Interviewer: A loop tyrosine, surrounded by four binder side chains, marks this site on deoxynucleotide monophosphate kinase.

The target sequence is: MKQILIGLSGRARTGKTTAANHLANVHGLQAYAFADPLRDGLMQIFNLSPCDFDDARKEQPIDWLGRSPRELMQSLGTEWGRDMVHPELWLLLAEQNLEFLAQAYDTATGFVISDLRFENEADFVRKRGGIVLHILRSDAAEVNPHVSESGIGIQDNDLVLHNNGSLDDLFDQIDEHFTALTARSRINAA

The starting nanobody is: EVQLVESGGGLVQAGGSLRLFCAASGFKSDRFTSAWLRQAPGKRREWVATIYYDGNTYYADSVKDRFTISRDNAKNTVSLQMNSLKPEDTAIYFCARALFFASSSWDGSYAYWGQGTQVTVSS

Predicted structure:
């Protein structure tokens, strides 16, 4: 993949969605989530709408079925997908899907993977020459500097954002890091 | 180069109708889910309607039964027919495309965006 790849790591409410939207809207990155193919498939199988996967609605049982979208994602994604088909199923699919997207949109600046939850997802990004970007919330110092708030370890080439409550400050940090990343890519391509 | 260009916006009286168009160019595949989103002044962008590459359609509750999304693959266009318009439908309307899941709550699921077209509904 010759385009920029960024993976976002951080706990809930650290500003990951806000950071992902900023990268997409301002810097032209396409978002991808490892669960995207799963949500698309569940919509087709169970006649669901995009709204059924909103945070509040995904916890509610589907009236005609008695199961929530979250329960369906867990059953199909983990119990079937990871446990029965392949431990890295969703990573293998992401590789194919990102490669297809990169070829279909070769003028795209790159991709942001919006919600890293596991070490192998962070490794997926790093192994492909991407950068893991950890979002740390609050003024409190991190207890272990090698572990992000999501439990993903911070490695030497990873980058860190400090979300202290100011959106302008968060966006400035993102822009500064992104500018540095694009400058390195242009030098390496020359 | 890949482009999405909206057209058909304008000023219309409440109860009236408008049809928006989204012309796509430069796409090498038609395996995309297309959507309309809108942003009213001072509000966050909200999802309006989606048409999946297989033809299935979905609508936000606020526009259900009034708006119809449709697609013409031969002309590479997606349209939004808006009937029974209300002042609260006033917004900039954007068309967008996603490869897979087209989130109703997260703009980042959309790979490509148009520049938007203004719709103003007067009372």
């Amino acid at each position: 993949m010759k385009q920029i790849l960024i993976g976002l790591s951080g706990r809930a409410r650290t500003g990951k969605t806000t950071a992902a939207n900023h990268l997409a809207n301002v810097h032209g990155l396409q978002a991808y989530a490892f669960a995207d193919p799963l949500r698309d498939g569940l919509m087709q199988i169970f006649n669901l709408s995009p709204c059924d996967f909103d945070d509040a609605r995904k916890e509610q049982p589907i009236d005609w079925l008695g199961r929530s979208p979250r329960e369906l994602m867990q059953s199909l994604g983990t119990e079937w997908g990871r446990d029965m088909v392949h431990p890295e199923l969703w990573l293998l699919l992401a590789e194919q899907n990102l490669e297809f997207l990169a070829q279909a949109y070769d003028t795209a600046t790159g991709f942001v993977i919006s919600d890293l939850r596991f070490e192998n997802e962070a490794d997926f990004v790093r192994k492909r020459g991407g950068i893991v970007l950890h979002i740390l919330r609050s003024d409190a110092a991190e207890v272990n500097p090698h572990v992000s708030e999501s439990g993903i370890g911070i490695q030497d080439n990873d980058l860190v954002l400090h979300n202290n409550g100011s959106l302008d400050d968060l966006f400035d940090q993102i822009d500064e890091h992104f500018t540095a990343l694009t400058a390195r890519s242009r030098i390496n391509a020359a | 180069e890949v482009q999405l260009v909206e057209s058909g916006g304008g000023l219309v009286q409440a109860g009236g109708s408008l049809r928006l168009f989204c012309a796509a160019s430069g796409f090498k595949s038609d395996r995309f889910t297309s959507a309309w989103l809108r942003q009213a002044p001072g509000k966050r962008r909200e999802w309006v309607a989606t048409i999946y590459y297989d033809g299935n359609t979905y609508y936000a509750d606020s526009v259900k039964d009034r708006f119809t999304i449709s697609r013409d693959n031969a002309k590479n266009t997606v349209s939004l027919q808006m009937n029974s318009l209300k002042p609260e439908d006033t917004a900039i309307y954007f068309c967008a495309r996603a490869l897979f899941f087209a989130s109703s709550s997260w703009d980042g699921s959309y790979a490509y965006w148009g520049q938007g077209t203004q719709v103003t509904v007067s009372s």

Designer: That is target Tyr105. All structures and binding effects here are computed, not measured. Each variant alters the parent sequence, meaning the best binder so far.

Interviewer: Does Tyr58→Leu with Gly108→Ile improve binding?

Designer: No, predicted binding declines. Binder Tyr58 in CDR2 rests against target Met43 and Leu48 through Pro50, while the Gly108 backbone in CDR3 hydrogen-bonds to target Asn21 and Ala31. A branched side chain may crowd that backbone, but the variant has no reliable pose to inspect.

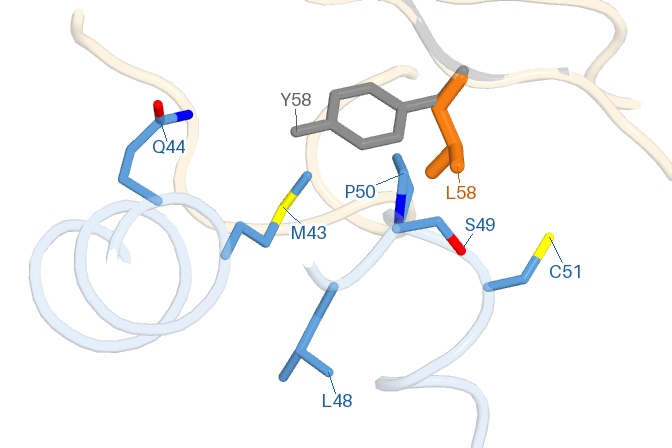
Tyr58→Leu is overlaid on the parent pose, old side chain gray and new orange, with target residues including Met43 and Pro50 in blue. The close-ups each come from a single predicted structure, whose polar contacts are dashed; the description keeps to bonds found in a majority of the models.

Interviewer: Does Phe32→Arg with Tyr52→Arg gain or lose affinity?

Designer: It loses predicted affinity, and its placement is uncertain. The original rings touch target Tyr105 and Met43, respectively, and charged side chains probably suit those hydrophobic contacts poorly.

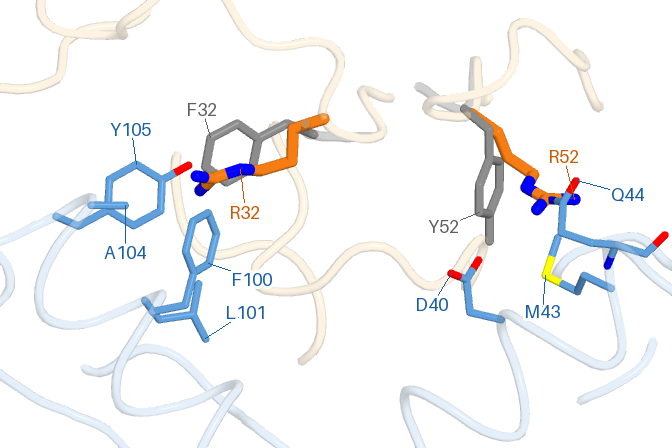
Phe32→Arg and Tyr52→Arg are overlaid on the parent pose near target Tyr105 and Met43.

Interviewer: Does Ala98→Ser with Gly108→Glu disrupt association?

Designer: Yes, modelled association is disrupted, with no dependable pose. Binder Ala98 has no consistent target contact, so suspicion falls on replacing the hydrogen-bonded glycine, though neither substitution is isolated.

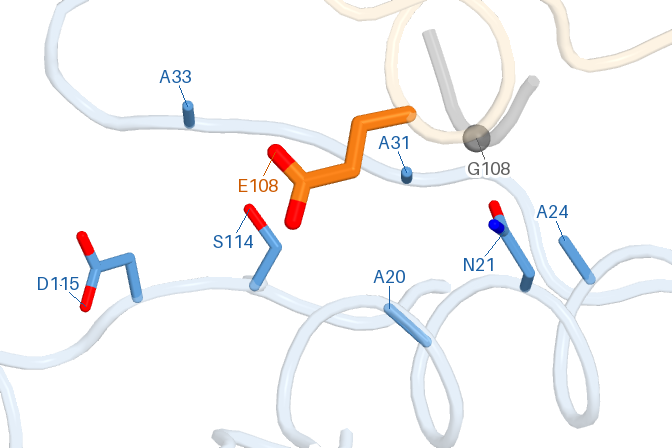
Gly108→Glu is overlaid on the parent pose near target Asn21 and Ala31.

Interviewer: Is the binder stronger or weaker with Tyr58→Glu and Leu99→Phe?

Designer: Weaker in the prediction, and its position is unresolved. Glutamate puts charge where the tyrosine covers a largely nonpolar patch. Phenylalanine may also be too bulky where binder Leu99 meets target Phe100 and Leu101.

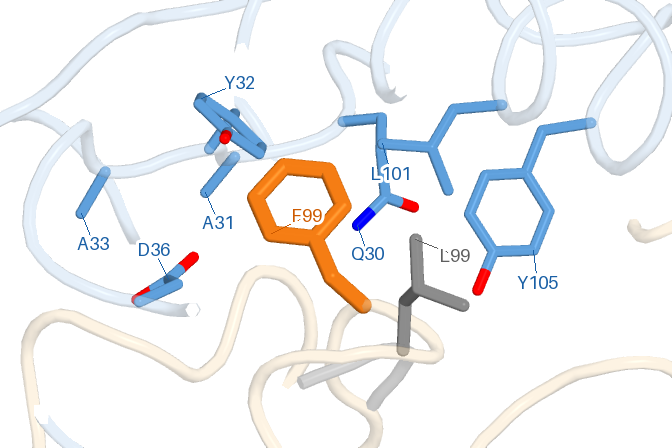
Leu99→Phe is shown with target Tyr32, Leu101 and Tyr105.

Interviewer: Does binding improve with Ser29→Asn and Phe101→Tyr?

Designer: No, it is predicted to decline. Binder Ser29 only grazes the target, whereas Phe101 lies against target Asp36, Arg39, Met43, Pro50 and Phe53. An added hydroxyl might not fit there, though no trustworthy pose confirms that.

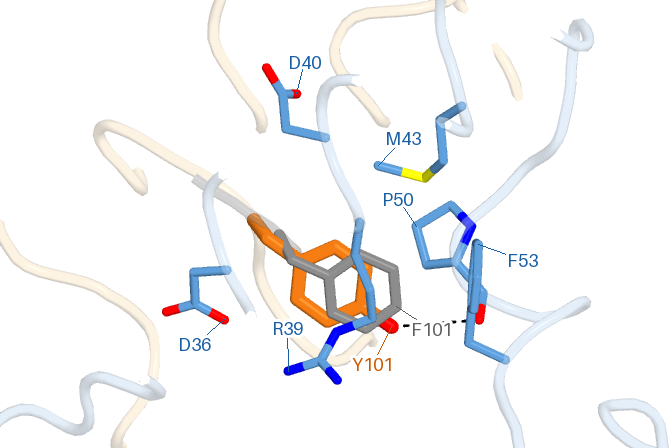
Phe101→Tyr is shown with target Asp36, Arg39, Met43 and Phe53.

Interviewer: Is affinity gained or lost with Phe32→Leu and Gly108→Phe?

Designer: Computed affinity is lost, and no clear pose emerges. The binder gives up a ring against target Tyr105 and adds one near target Ala31. Every Gly108 replacement so far fares worse, suggesting little room there, although each comes with another substitution.

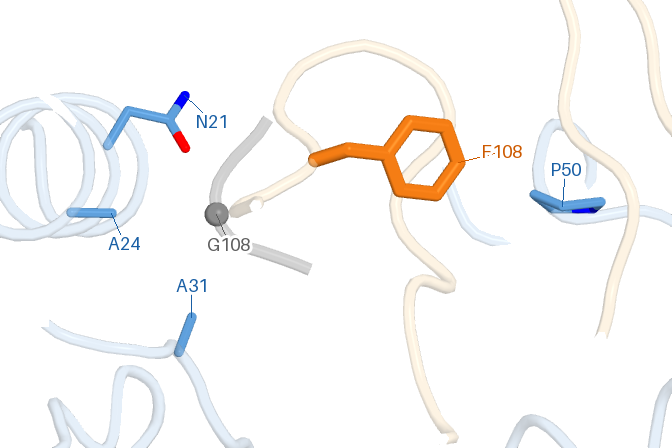
Gly108→Phe is shown with target Asn21, Ala24 and Ala31.

Interviewer: Do Asn56→Arg and Asp107→Glu disrupt association?

Designer: No, predicted association is promoted, and this becomes the parent sequence. Binder Asn56 hydrogen-bonds to target Gln44; arginine instead lies against it and forms a salt bridge with target Asp40. That is the likelier cause, since binder residue 107 only brushes target Asn21 and Asn25 either way.

The pose also shifts. Binder Asp61 pairs with target Arg57, and binder Lys28 reaches target Asp106. Binder Leu99 leaves target Phe100 but gains a backbone hydrogen bond to target Tyr105, while the binder's own Phe100 leaves target Tyr32 and Asp36.

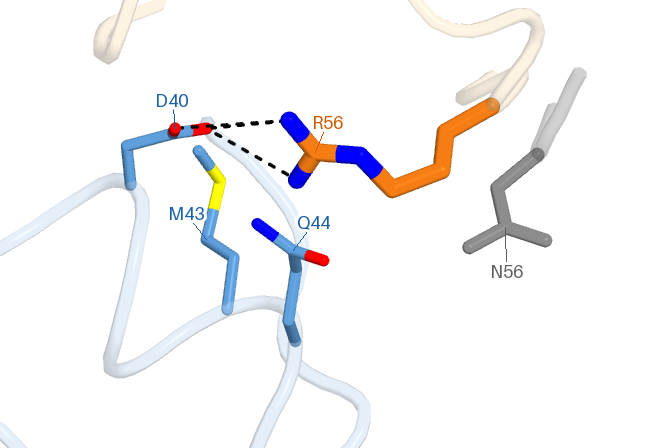
Asn56→Arg is shown with target Asp40, Met43 and Gln44.

Interviewer: Do Arg56→Asn and Leu99→Trp make a stronger or weaker binder?

Designer: Much weaker, as modelled, with no settled pose. The reversion removes the salt bridge to target Asp40, and tryptophan may overfill the leucine's space among target Gln30, Leu101, Tyr105 and Phe111.

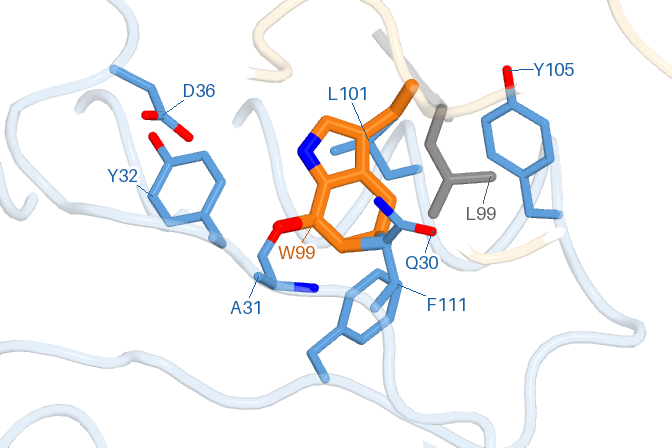
Leu99→Trp is shown with target Gln30, Leu101, Tyr105 and Phe111.

Interviewer: Does Phe32→Pro with Tyr110→Asp improve binding?

Designer: No, predicted binding declines sharply. Proline removes a ring from target Tyr105 and could distort CDR1. Binder Tyr110 hardly reaches target Gln30, but might support its own loop. Without a credible pose, both ideas are tentative.

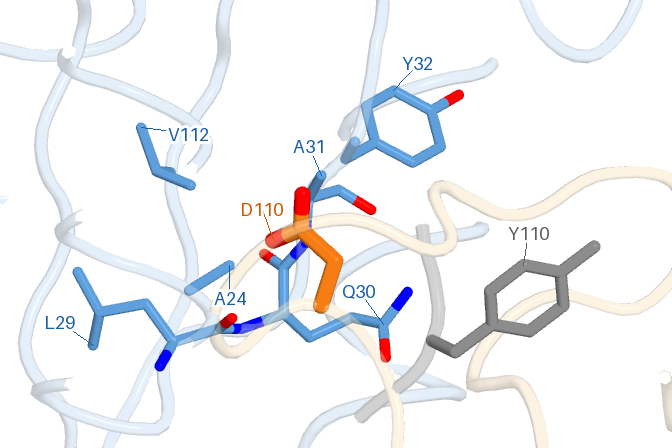
Tyr110→Asp is overlaid on the parent pose near target Gln30 and Ala31.

Interviewer: Does Phe101→Asn with Trp106→Ser gain or lose affinity?

Designer: It loses predicted affinity. In the parent sequence, Phe101 covers target Tyr32, Asp36, Pro37 and Asp40, while Trp106 meets target Thr17 and Ala20 and hydrogen-bonds to Asn21. The small replacements scarcely reach the target, presumably burying less surface. The salt bridge to target Arg57 also disappears.

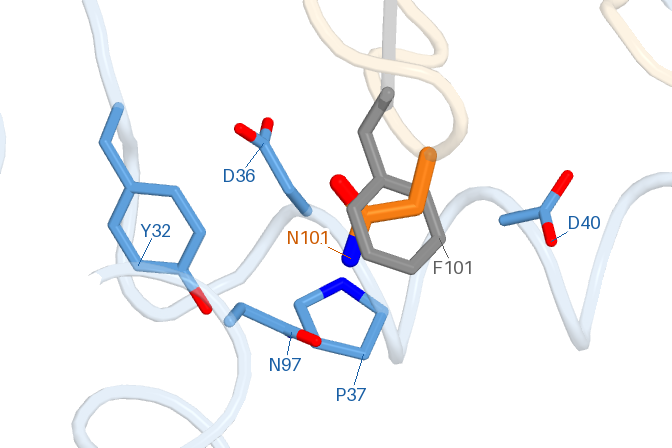
Phe101→Asn is shown with target Tyr32, Asp36, Pro37 and Asp40.

Interviewer: Do Asp54→Gly and Phe100→Tyr disrupt association?

Designer: Yes, severely in the prediction, leaving no reliable pose. Binder Phe100 sits against target Phe100 and Leu101, where a hydroxyl could be costly to bury. Binder Asp54 only skims target Gln44, but glycine might loosen CDR2.

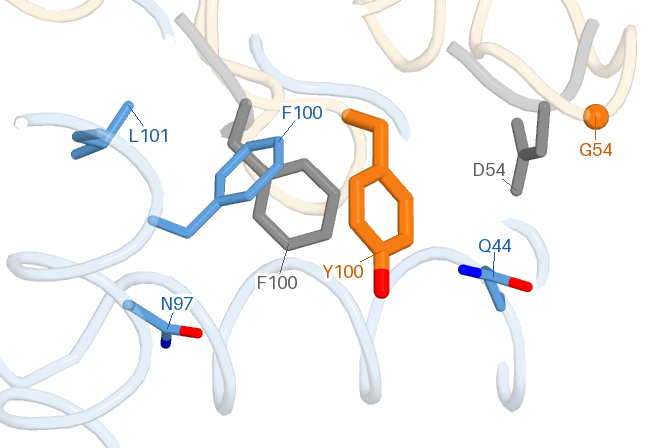
Asp54→Gly and Phe100→Tyr are shown with target Gln44, Phe100 and Leu101.

Interviewer: With Thr33→Ile and Phe100→Leu, is the binder stronger or weaker?

Designer: Much stronger by prediction, and this becomes the parent sequence. Leucine keeps the contacts with target Phe100 and Leu101 and adds Asn97. Binder Leu99 regains target Phe100 and binder Ala111 reaches target Tyr105, while binder Lys28 and Phe32 lose contacts. Leucine may fit this helix more snugly. Binder residue 33 has no steady target contact before or after, but could contribute indirectly.

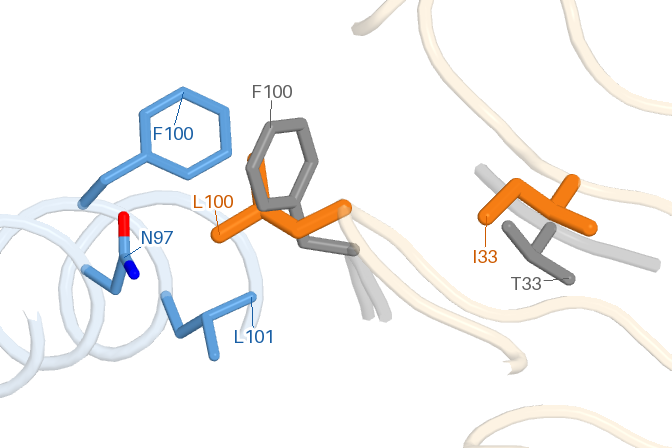
Thr33→Ile and Phe100→Leu are shown with target Asn97, Phe100 and Leu101.

Interviewer: Is binding improved by Leu100→Phe with Ser103→Asp?

Designer: No, computed binding falls steeply. Phenylalanine touches the same residues as leucine. Binder Ser103, however, hydrogen-bonds to target Asp36 and Arg39, whereas aspartate loses those bonds and sits near target Asp54. Repulsion plausibly contributes, though the ring may too.

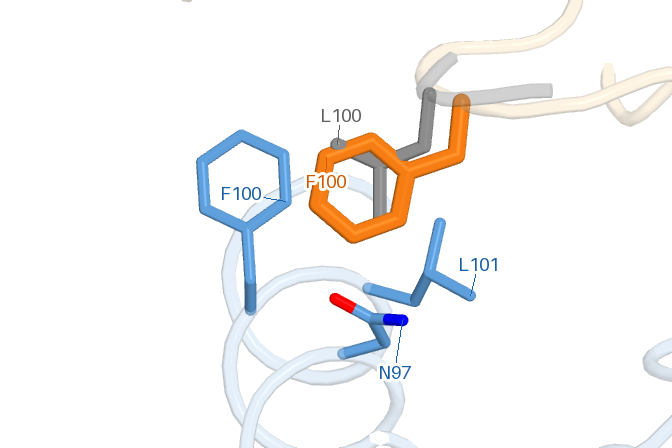
Leu100→Phe is shown with target Asn97, Phe100 and Leu101.

Interviewer: Does affinity rise or fall with Lys28→Val and Tyr52→Glu?

Designer: Predicted affinity falls. Binder residue 28 makes no lasting contact in either form. Binder Tyr52 hydrogen-bonds to target Asp40 and leans on Met43, while glutamate brings a like charge close to that aspartate, the likelier problem.

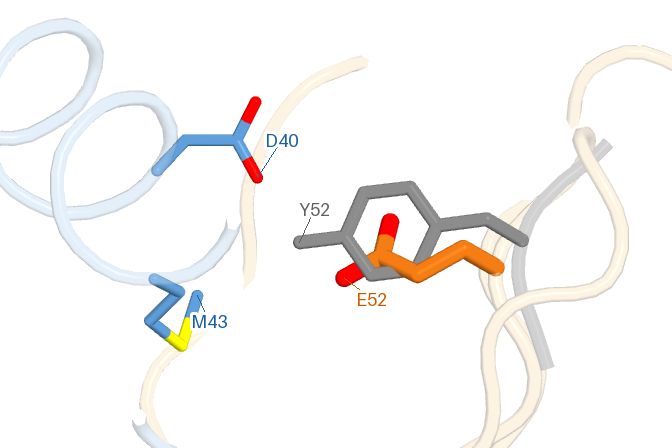
Tyr52→Glu is shown with target Asp40 and Met43.

Interviewer: Is association disrupted by Tyr58→Phe with Leu100→Trp?

Designer: Yes, modelled association is badly disrupted. Without its hydroxyl, binder residue 58 loses target Leu48. Tryptophan trades target Asn97, Phe100 and Leu101 for Tyr32, and neighbouring binder Phe101 loses target Pro37 and Asp40, suggesting that the bulk displaces the loop.

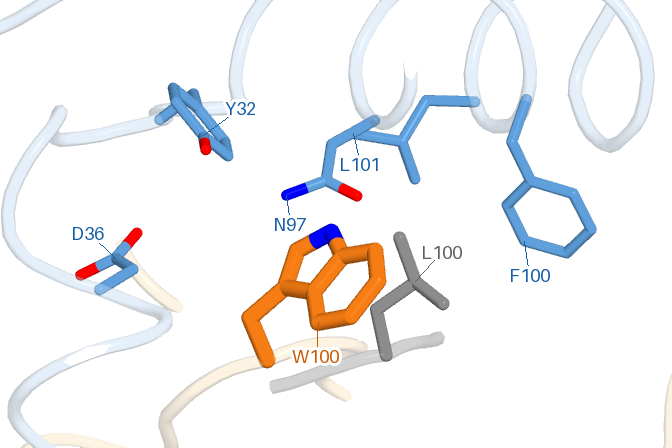
Leu100→Trp is shown with target Tyr32, Asn97, Phe100 and Leu101.

Interviewer: Do Tyr58→Asn and Ser105→His strengthen or weaken the binder?

Designer: They are predicted to weaken it greatly. Asparagine keeps target Ser49 and Pro50 but loses Met43 and Leu48. Histidine preserves the hydrogen bond to target Asp54, although binder Trp106 loses its bond to target Asn21. Reduced hydrophobic coverage is one plausible cause.

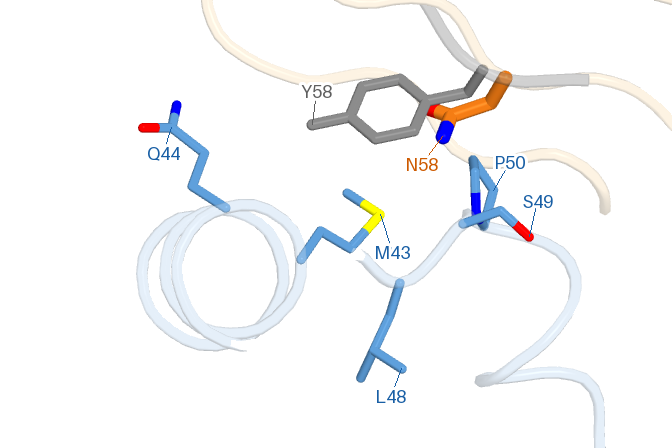
Tyr58→Asn is shown with target Met43, Leu48, Ser49 and Pro50.

Interviewer: Does Phe101→Thr with Glu107→Leu improve binding?

Designer: No, predicted binding drops markedly. Threonine retains only target Asp36 from the ring's broad footprint, and binder Leu99 loses its hydrogen bond to target Tyr105. Binder residue 107 stays peripheral, so the missing ring probably matters more.

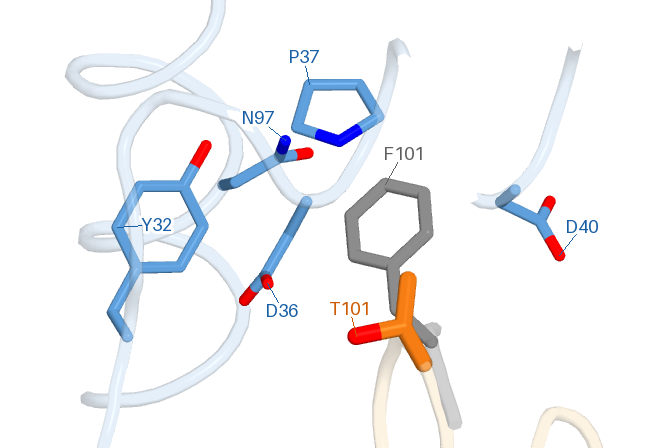
Phe101→Thr is shown with target Tyr32, Asp36, Pro37 and Asn97.

Interviewer: Which design is best overall?

Designer: The one carrying Thr33→Ile, Asn56→Arg, Phe100→Leu and Asp107→Glu. It is predicted to bind far better than the start, with a confidently modelled interface.

Its sequence is: EVQLVESGGGLVQAGGSLRLFCAASGFKSDRFISAWLRQAPGKRREWVATIYYDGRTYYADSVKDRFTISRDNAKNTVSLQMNSLKPEDTAIYFCARALLFASSSWEGSYAYWGQGTQVTVSS

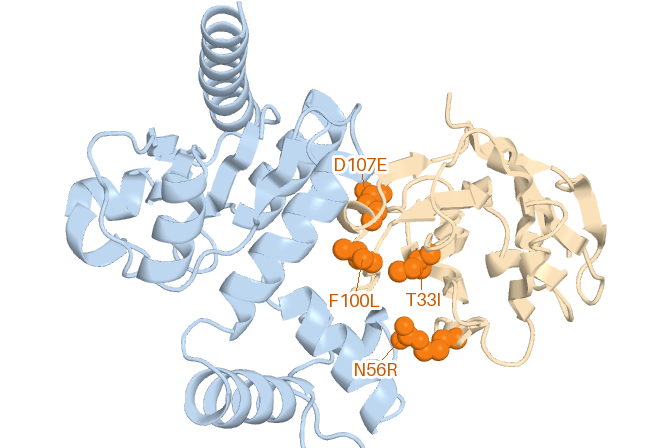
The final complex shows the target in pale blue and the binder in pale orange, with side chains that differ from the start as orange spheres.

Interviewer: What does this target want from a binder?

Designer: The substitutions come in pairs, so individual preferences are inferred. In the binder's CDR3, the predictions favor leucines at 99 and 100 against target Phe100 and Leu101, large aromatics at 101 and 106, and serines at 103 and 105 hydrogen-bonding to target aspartates. In CDR2, they favor Tyr52 and Arg56 as partners for target Asp40, with Tyr58 covering the patch around target Met43.

They disfavor acidic side chains at binder positions 52 and 103, aromatic rings at 99 and 100, smaller polar residues at 58 and 101, and bulky replacements for Gly108.